Designing a minibinder for a family 4 glycosyltransferase

Our target is a glycosyltransferase family 4 protein from the Terrabacteria group, possibly just one domain of it. The site is a largely hydrophobic surface of helices and loops, with a tryptophan on one side and acidic residues on the other.

Here is the target: MIADKWSLEKDSYILFLGRIVPEKGVHYLIEAFKRLDTDKKLVIAGGASDSAEYYESIKQAATGDQRIILTGFIEGRELEELYSNAYIYVLPSDLEGMPMSLLEALAYGCCCLTSNIAECADVLCDESGMMHGVTFRHGDVNDLADKLGELLVDVGKVRKIKTGAAGYITGRYSWDKVVQATLKLYRGADK

And here is the starting binder, 65 residues long: RSLLFEQAIEFVGYLARLAARGQLSRAELWRQLEDVRRYFDEHVDDEEERRIVRRAVRRVQERFA

Folding the sequences together gives this model.
């Protein structure tokens, strides 16, 4: 239970969940969050993959703010509880193939705030151009802080996005789409 | 390990979690898992990656059999 382990209640926290590696941009999220006057927690769920030095820098950045919780690796029931009870889910990535944690968050009914990289924005945008989440300009800590601040006060907007998220994403992604997204990254002319 | 291999392992896990929540039928779960396995058998030369993906797919299929 996340309530017993970290004193977390429904809608009491902002969630990042994934590998703690530089391309996921957790450092942007910590910097932006520290600028906000909120009683919500920031939960950073995940472990140091093969980026131990980066993970240590994230730990150091978090030490100055008691609202920030680093959980380490999360799976099973705890993972389900974290997604299901988050106020918003944030994926501040600079680089993604298929952002599987974003697909997961949507399937659990999260209100998702992501960077505007194509791989994330394309997941959030349906065929009619309607957005099923919110984006910030990738790498832009000021814009991330602005978008976080707006969502923290606009409970109605957050609730509306949550209500539609699972229905939107269910059944939309297949292995073929994962392959296509991954091959685009391999072929990325800007490597 | 290739990025495509890592994506496959994550996708297999994603499918399993959808199925456990009733968001994906057993028939669709099988079809998607077979697409992953078949792709690796047909297009991926790394024998170890193929074996690991086969095992991951089989484990999920056994769980939901």
């Amino acid at each position: 239970m996340i309530a017993d382990k970290w004193s977390l209640e429904k809608d009491s926290y902002i969630l990042f969940l994934g590998r703690i590696v530089p391309e996921k941009g957790v450092h942007y999220l910590i910097e932006a969050f520290k600028r906000l006057d909120t009683d919500k927690k920031l939960v950073i769920a995940g472990g140091a993959s093969d980026s131990a030095e980066y993970y240590e820098s994230i730990k150091q950045a978090a030490t100055g703010d008691q609202r920030i919780i680093l959980t380490g690796f999360i799976e099973g029931r705890e993972l389900e509880e974290l997604y299901s009870n988050a106020y918003i889910y944030v994926l501040p990535s600079d680089l993604e193939g298929m952002p599987m944690s974003l697909l997961e968050a949507l399937a659990y009914g999260c209100c998702c705030l992501t960077s505007n990289i194509a791989e994330c924005a394309d997941v959030l945008c349906d065929e009619s151009g309607m957005m099923h989440g919110v984006t910030f300009r990738h790498g832009d800590v000021n814009d991330l802080a602005d978008k976080l601040g707006e969502l923290l006060v606009d409970v109605g907007k957050v609730r509306k996005i949550k209500t539609g998220a699972a229905g939107y994403i269910t059944g939309r992604y297949s292995w073929d789409k994962v392959v296509q997204a991954t091959l685009k990254l391999y072929r990325g002319a800007d490597k | 390990r290739s990025l495509l291999f890592e994506q496959a392992i994550e996708f297999v896990g994603y499918l399993a979690r959808l199925a456990a929540r009733g968001q994906l039928s057993r028939a669709e779960l099988w079809r998607q898992l077979e697409d992953v396995r078949r792709y690796f058998d047909e297009h991926v030369d790394d024998e170890e990656e193929r074996r690991i993906v086969r095992r991951a797919v089989r484990r999920v299929q056994e769980r939901f059999a």

Nothing here has been measured: every structure and every outcome is a computed prediction. Each variant is made from the running best and compared with it. Substitutions are always in the binder, and any residue numbered above 65 belongs to the target.

We begin with Leu4Gln. This leucine, in the binder's first helix, lies against the target's Trp175, Val179 and Thr182, and its backbone hydrogen-bonds to Tyr186. Upon substitution, the complex is predicted to form less readily. The binder adopts a different pose, with the glutamine touching Tyr186 and bonding to its backbone. A polar amide probably covers this greasy patch poorly, and leucine stays.

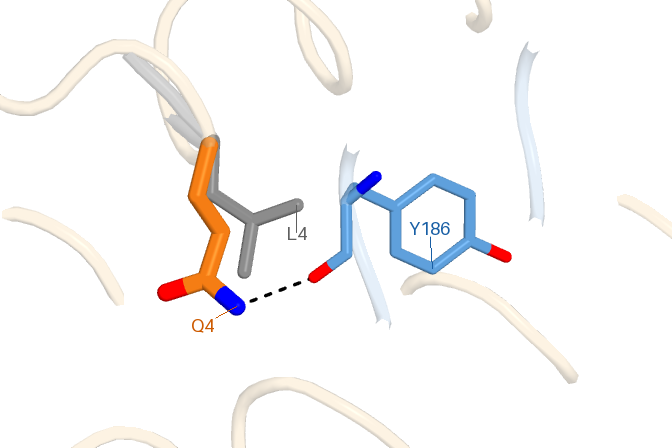
Leu4Gln near Tyr186, with the old binder laid onto the new pose, the old side chain gray, the new one orange and target residues blue. The close-ups each come from a single predicted structure, whose polar contacts are dashed; the description keeps to bonds found in a majority of the models.

Next is Ala8Phe, one helical turn along, where alanine rests on Trp175. With this change, the binder is expected to engage the target far less readily. It can no longer be placed with confidence, plausibly because a ring cannot fit where a methyl group meets the tryptophan.

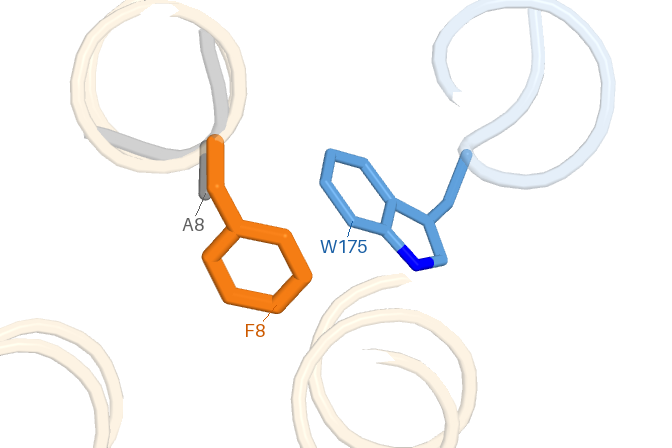
Ala8Phe beside the target's Trp175, overlaid on the earlier pose.

Now take Gln7Thr + Leu18Phe + Tyr39Val. In the first helix, Gln7 hydrogen-bonds to Thr182 and the Met98 backbone, and Leu18 grazes Ala107. In the second, Tyr39 covers Trp175 and Val179. The prediction is that these substitutions render the binder far less potent at binding. No reliable pose emerges. Shorter side chains at 7 and 39 may fail to reach their partners, but we cannot apportion the blame.

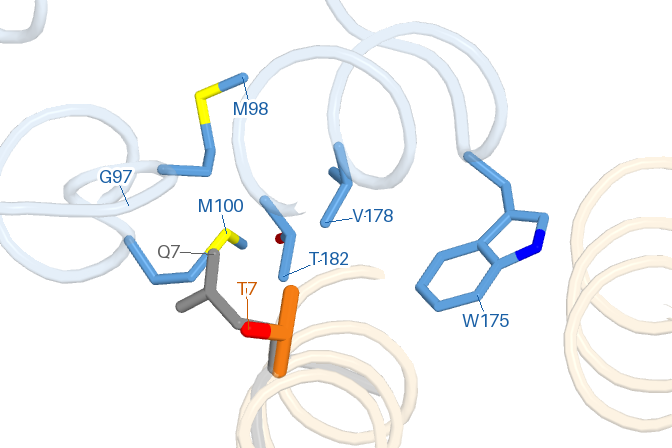
Gln7Thr near the target's Met98, Met100 and Thr182, overlaid on the earlier pose.

Phe11Ser + Gln32Lys alters both helices. Phe11 nestles among Met100, Ser174, Trp175 and Val178, while Gln32 touches Ser174 and bonds to the Trp175 backbone. The modelled complex is much looser than with the running best, and its geometry is uncertain. Serine would leave a hydrophobic hollow unfilled, though the lysine could contribute too.

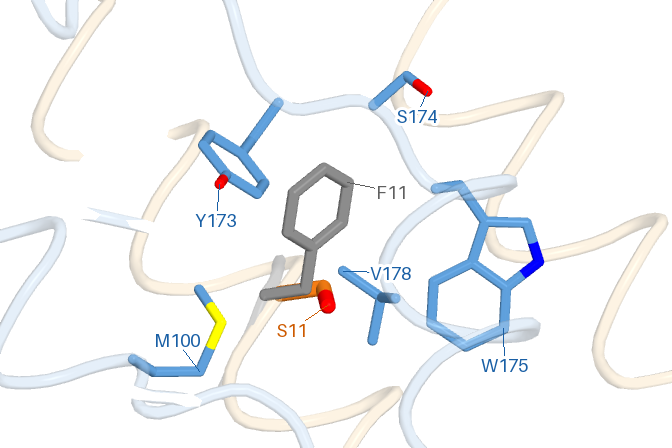
Phe11Ser among the target's Met100, Trp175 and Val178, overlaid on the earlier pose.

Consider Leu4Val + Tyr14His + Arg21Val, all in the first helix. Leu4 sits on its patch by Val179, Tyr14 spans Met100, Leu103 and Glu104, and Arg21 leans on Tyr108. The bottom line is poorer predicted binding. Val4 keeps only Trp175 and Thr182, His14 keeps only Leu103, and Val21 just brushes Ala107. Although Leu18 settles onto Ala107, the smaller side chains seem to give up too much surface.

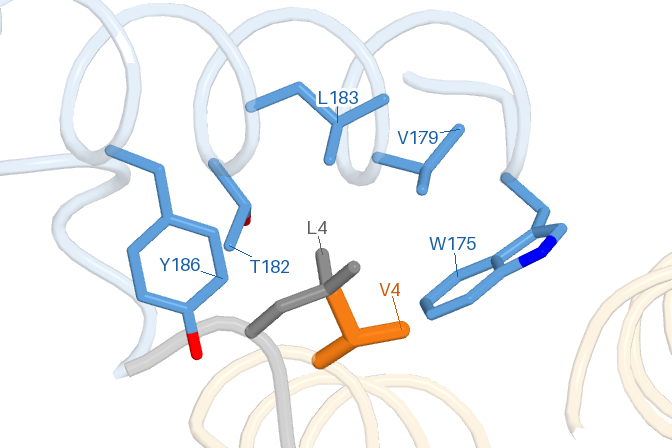
Leu4Val with the target's Trp175, Val179 and Thr182.

Arg21Phe replaces only that arginine against Tyr108. The predicted outcome is essentially no change in affinity. The ring touches both Tyr108 and Glu80, Arg17 picks up Leu79, and Gln7 loses its bond to Thr182. Gains and losses may cancel, and the starting design remains the running best.

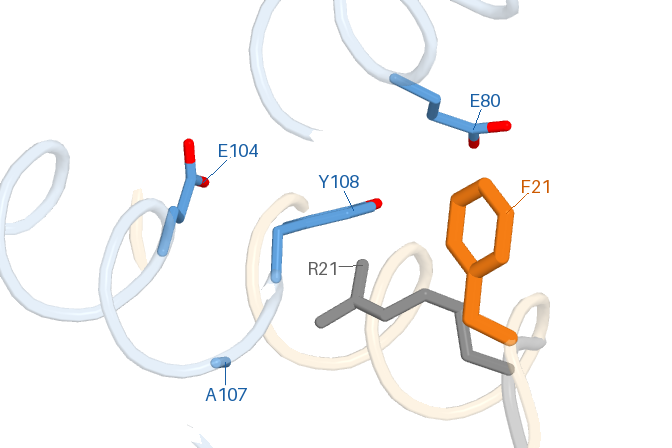
Arg21Phe near the target's Glu80 and Tyr108.

What about Tyr39Val alone, at the ring covering Trp175 and Val179? Upon this substitution, the complex is computed to form less readily, and no dependable pose is found. Valine is hydrophobic, but probably too short to do the same job from the second helix.

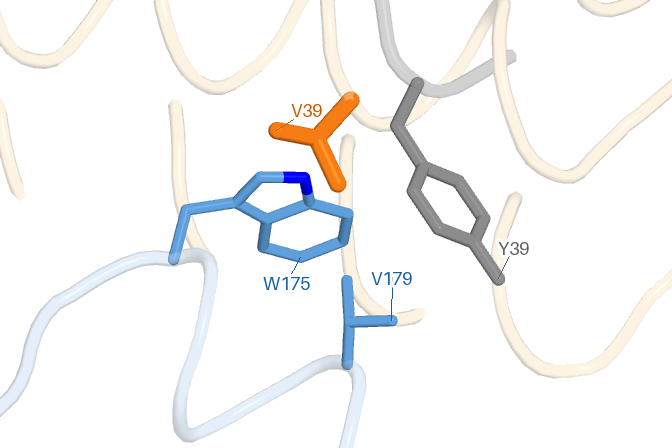
Tyr39Val with the target's Trp175 and Val179.

Ala8Val + Arg21Trp enlarges the alanine on Trp175 and replaces the arginine on Tyr108. The binder is now predicted to bind far less readily, with no clear placement. Since position 21 accepted a ring earlier and position 8 did not, crowding by valine is the likelier cause, though this pair cannot prove it.

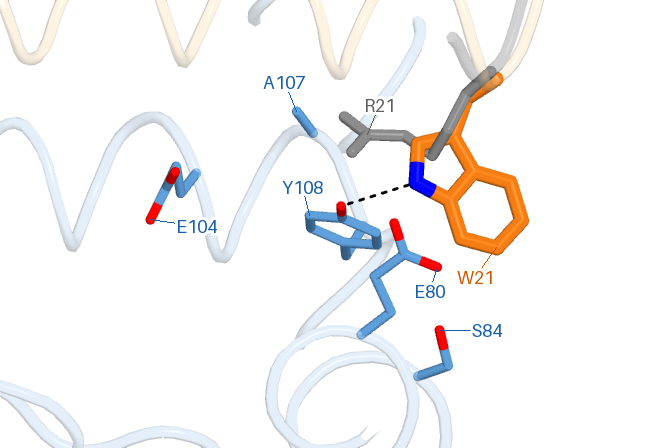
Arg21Trp near the target's Glu80, Glu104 and Tyr108.

In Leu3Ile + Phe11Glu, the first-helix leucine being replaced touches Thr182, Leu185 and Tyr186, and the phenylalanine fills the hollow between Met100 and Trp175. Together they are expected to leave the binder far less potent at binding. The pose is unresolved. Burying a carboxylate among hydrophobic groups should be costly, and the isoleucine may add to that.

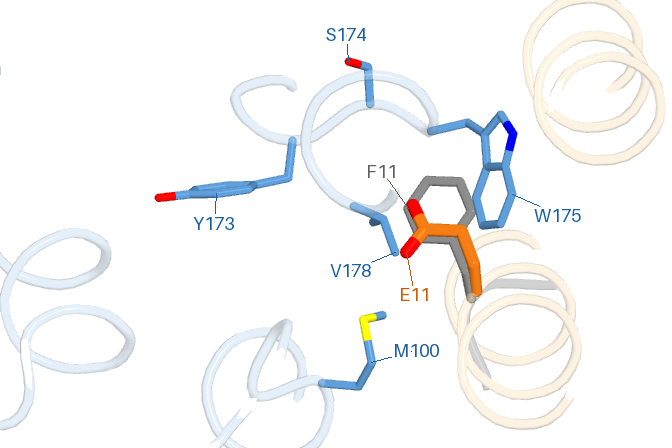
Phe11Glu among the target's Met100, Trp175 and Val178, overlaid on the earlier pose.

Leu4Arg + Tyr14Glu puts charges where leucine meets Trp175 and Val179, and where tyrosine meets Met100, Leu103 and Glu104. The predicted complex is much looser than with the running best, and lacks a trustworthy arrangement. Both charges would face nonpolar surface, and the new glutamate might also be repelled by Glu104.

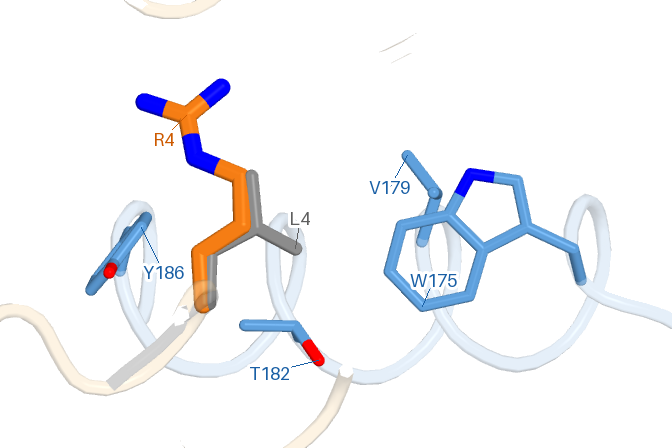
Leu4Arg near the target's Trp175, Val179 and Thr182, overlaid on the earlier pose.

Then comes Glu6Phe + Arg17Glu + Tyr39Val. In the first helix, Glu6 skims the target's Arg19 and Arg17 forms a salt bridge with Glu104; Tyr39 again covers Trp175 and Val179. In short, predicted binding is far poorer, and the binder finds no convincing position. Reversing the charge opposite Glu104 may compound the cost we saw for Tyr39Val alone.

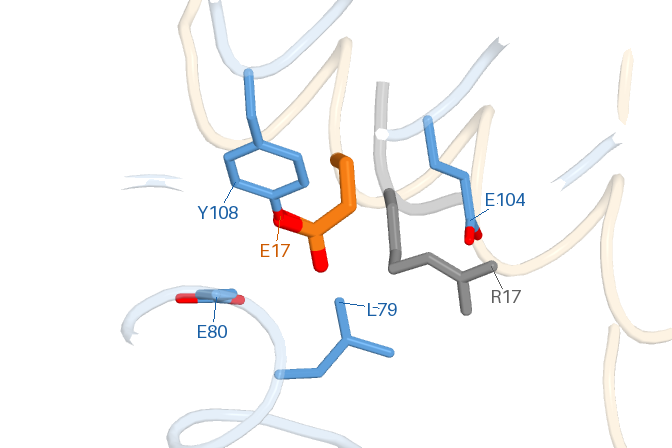
Arg17Glu near the target's Leu79, Glu80, Glu104 and Tyr108.

Now Tyr14Leu + Gln23His + Trp30Tyr. Tyr14 lies across Met100, Leu103 and Glu104, Gln23 in the connecting loop bonds to the Ala107 backbone, and Trp30 in the second helix makes no lasting target contact. The predicted outcome is a large gain of affinity, making this the running best.

Leu14 sits against Leu103 and Glu104, His23 keeps the backbone bond while also resting on Ala107, and Tyr30 still has no steady partner. Elsewhere, Leu18 reaches Tyr173 and Arg21 forms a salt bridge with Glu80, while Gln7 and Gln32 give up some contacts. The loop end of the binder may be seated better, but the credit belongs to the substitutions as a group.

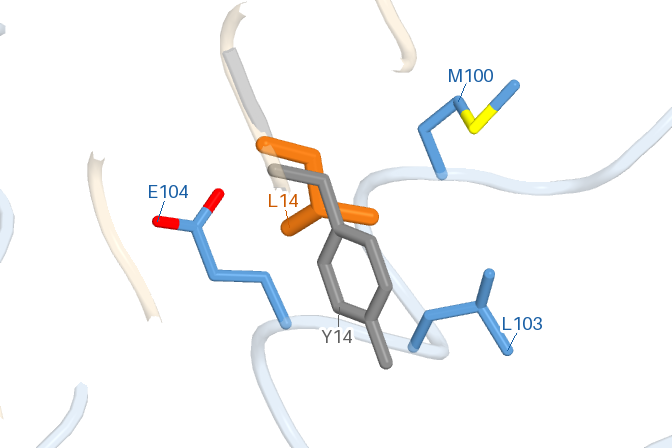
Tyr14Leu with the target's Met100, Leu103 and Glu104.

On that background, Phe11Tyr adds a hydroxyl to the ring surrounded by Met100, Tyr173, Ser174, Trp175 and Val178. Upon this change, the complex is predicted to form more readily, and we carry it forward. Tyrosine retains most of the packing and hydrogen-bonds to the Ser174 backbone, while Leu15 and the His23 backbone gain contacts with Tyr173. The hollow apparently suits a ring that can also satisfy a polar group at its rim.

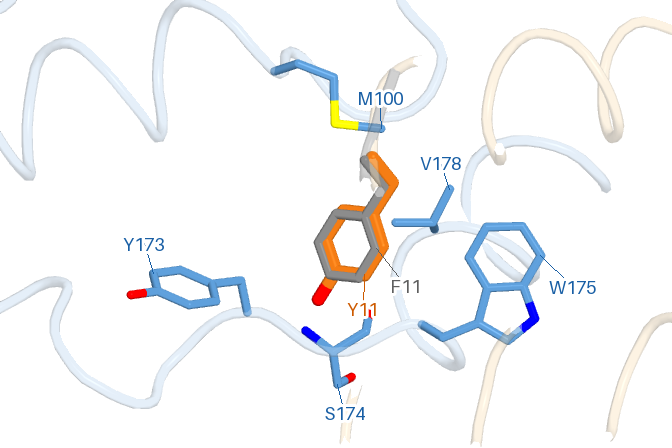
Phe11Tyr among the target's Met100, Tyr173, Ser174, Trp175 and Val178.

Leu4Trp returns us to the leucine on Trp175, Val179 and Thr182. So modified, the binder is expected to bind far less readily. Its tryptophan reaches Leu183 but loses Trp175 and the backbone bond to Tyr186, and the newly gained Tyr173 contacts disappear. The bulk may be nudging the whole helix out of place.

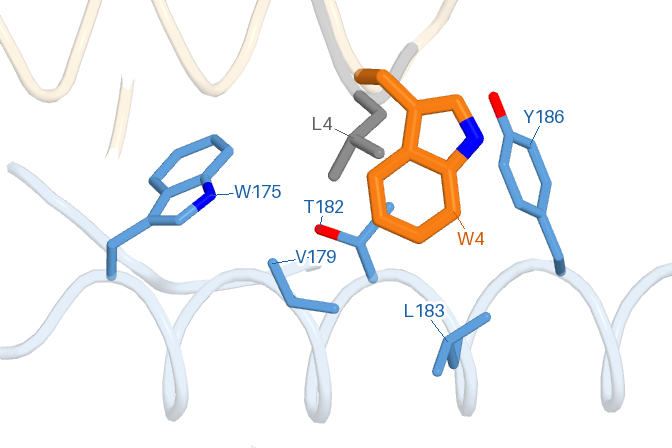
Leu4Trp near the target's Trp175, Val179, Thr182 and Leu183.

Leu4Phe + Glu10Tyr + Leu24Phe replaces that same leucine, a first-helix glutamate against Met100, and a loop leucine against Tyr173. The computed complex is much looser than with the running best. Phe4 adds Leu183, Tyr10 bonds to Glu104, and Phe24 stays on Tyr173. Further hydrogen bonds appear, but Leu3 loses Leu185, Gln7 loses Met98 and Leu14 loses Leu103. These mixed changes do not readily explain so large a drop.

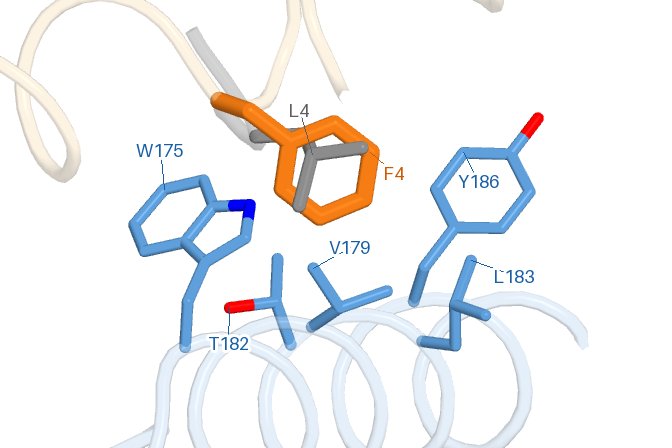
Leu4Phe near the target's Trp175, Val179, Thr182 and Leu183.

In Leu3Ile + Phe40Ala, the original leucine touches Thr182, Leu185 and Tyr186, and the second-helix phenylalanine presses on Trp175. The upshot is far poorer predicted binding, with no well-defined pose. Alanine may leave the tryptophan partly uncovered, and isoleucine's branching near the backbone may fit badly; neither is tested alone.

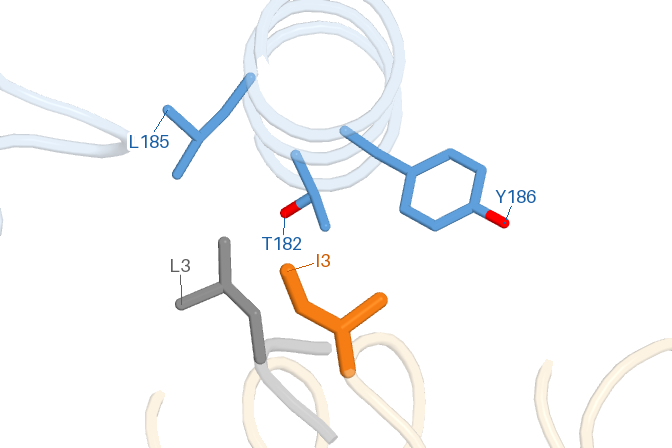
Leu3Ile with the target's Thr182, Leu185 and Tyr186.

Arg1Met + Ala65Gln changes the two ends of the chain, neither in steady contact with the target. The predicted outcome is a gain of affinity, so both are kept. The new residues have no steady contacts either. Gln32 now touches Tyr173, Leu15 and His23 lose their contacts with it, and Tyr11 no longer rests against Ser174. The contacts do not explain this improvement.

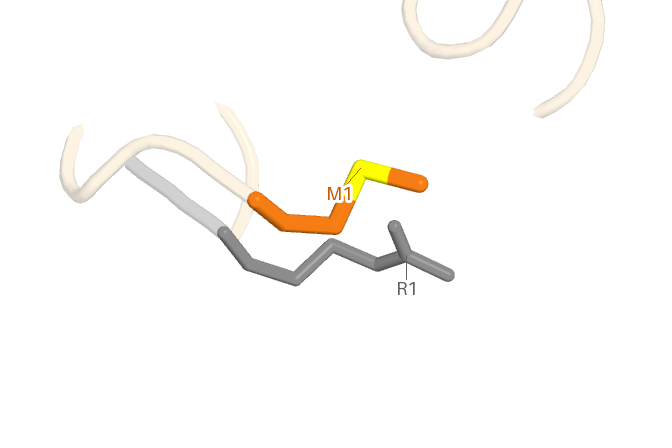
Arg1Met, with no target residue close enough to be drawn.

Ala8Gly + Phe40Leu trims two binder residues that both lie against Trp175. By prediction, this renders the binder far less potent at binding. Leu40 still meets the tryptophan, but Gly8 hardly reaches it, and Leu24 and Gln32 lose Tyr173, despite added packing by Tyr11 and Arg17. The fit around Trp175 is probably less snug, and glycine may also destabilize the helix.

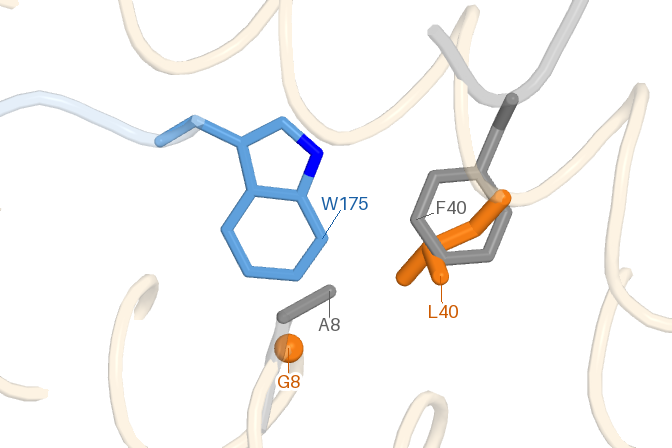
Ala8Gly + Phe40Leu around the target's Trp175.

The best design overall therefore carries Arg1Met + Phe11Tyr + Tyr14Leu + Gln23His + Trp30Tyr + Ala65Gln. It is predicted to bind far better than the starting design, with a confidently modelled interface.

Its sequence is: MSLLFEQAIEYVGLLARLAARGHLSRAELYRQLEDVRRYFDEHVDDEEERRIVRRAVRRVQERFQ

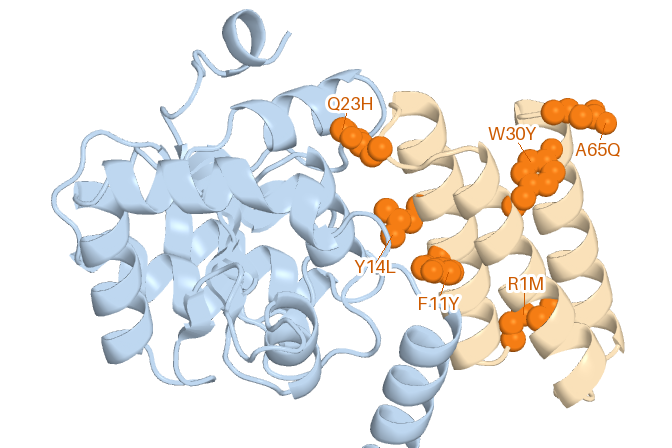
The whole final complex, with the target pale blue, the binder pale orange and side chains that differ from the start as orange spheres.

So what does this target want? The predictions favor a close hydrophobic fit around its Trp175 and along that helix, supplied by the binder's Leu3, Leu4, a small Ala8, Val36, and the rings of Tyr39 and Phe40. At position 11 they favor an aromatic residue, preferably a tyrosine that can bond to the Ser174 backbone. Toward the loop, the favored design places Leu14 on Met100 and Leu103, His23 on Ala107 and Tyr108, and Leu18, Leu24 and Gln32 around Tyr173. Arg17 and Arg21 pair with the target's Glu104 and Glu80, although phenylalanine served about equally at 21 in the starting design.

The predictions disfavor polar or bulky replacements for Leu4, a large residue at 8, and shortening Tyr39 to valine. From combined substitutions, and so less certainly, they also argue against charges at 4, 11 and 14, an acid at 17, isoleucine at 3, glycine or valine at 8, and a smaller residue at 40. On this surface, they favor side chains that match the available space over ones that simply add hydrophobic bulk.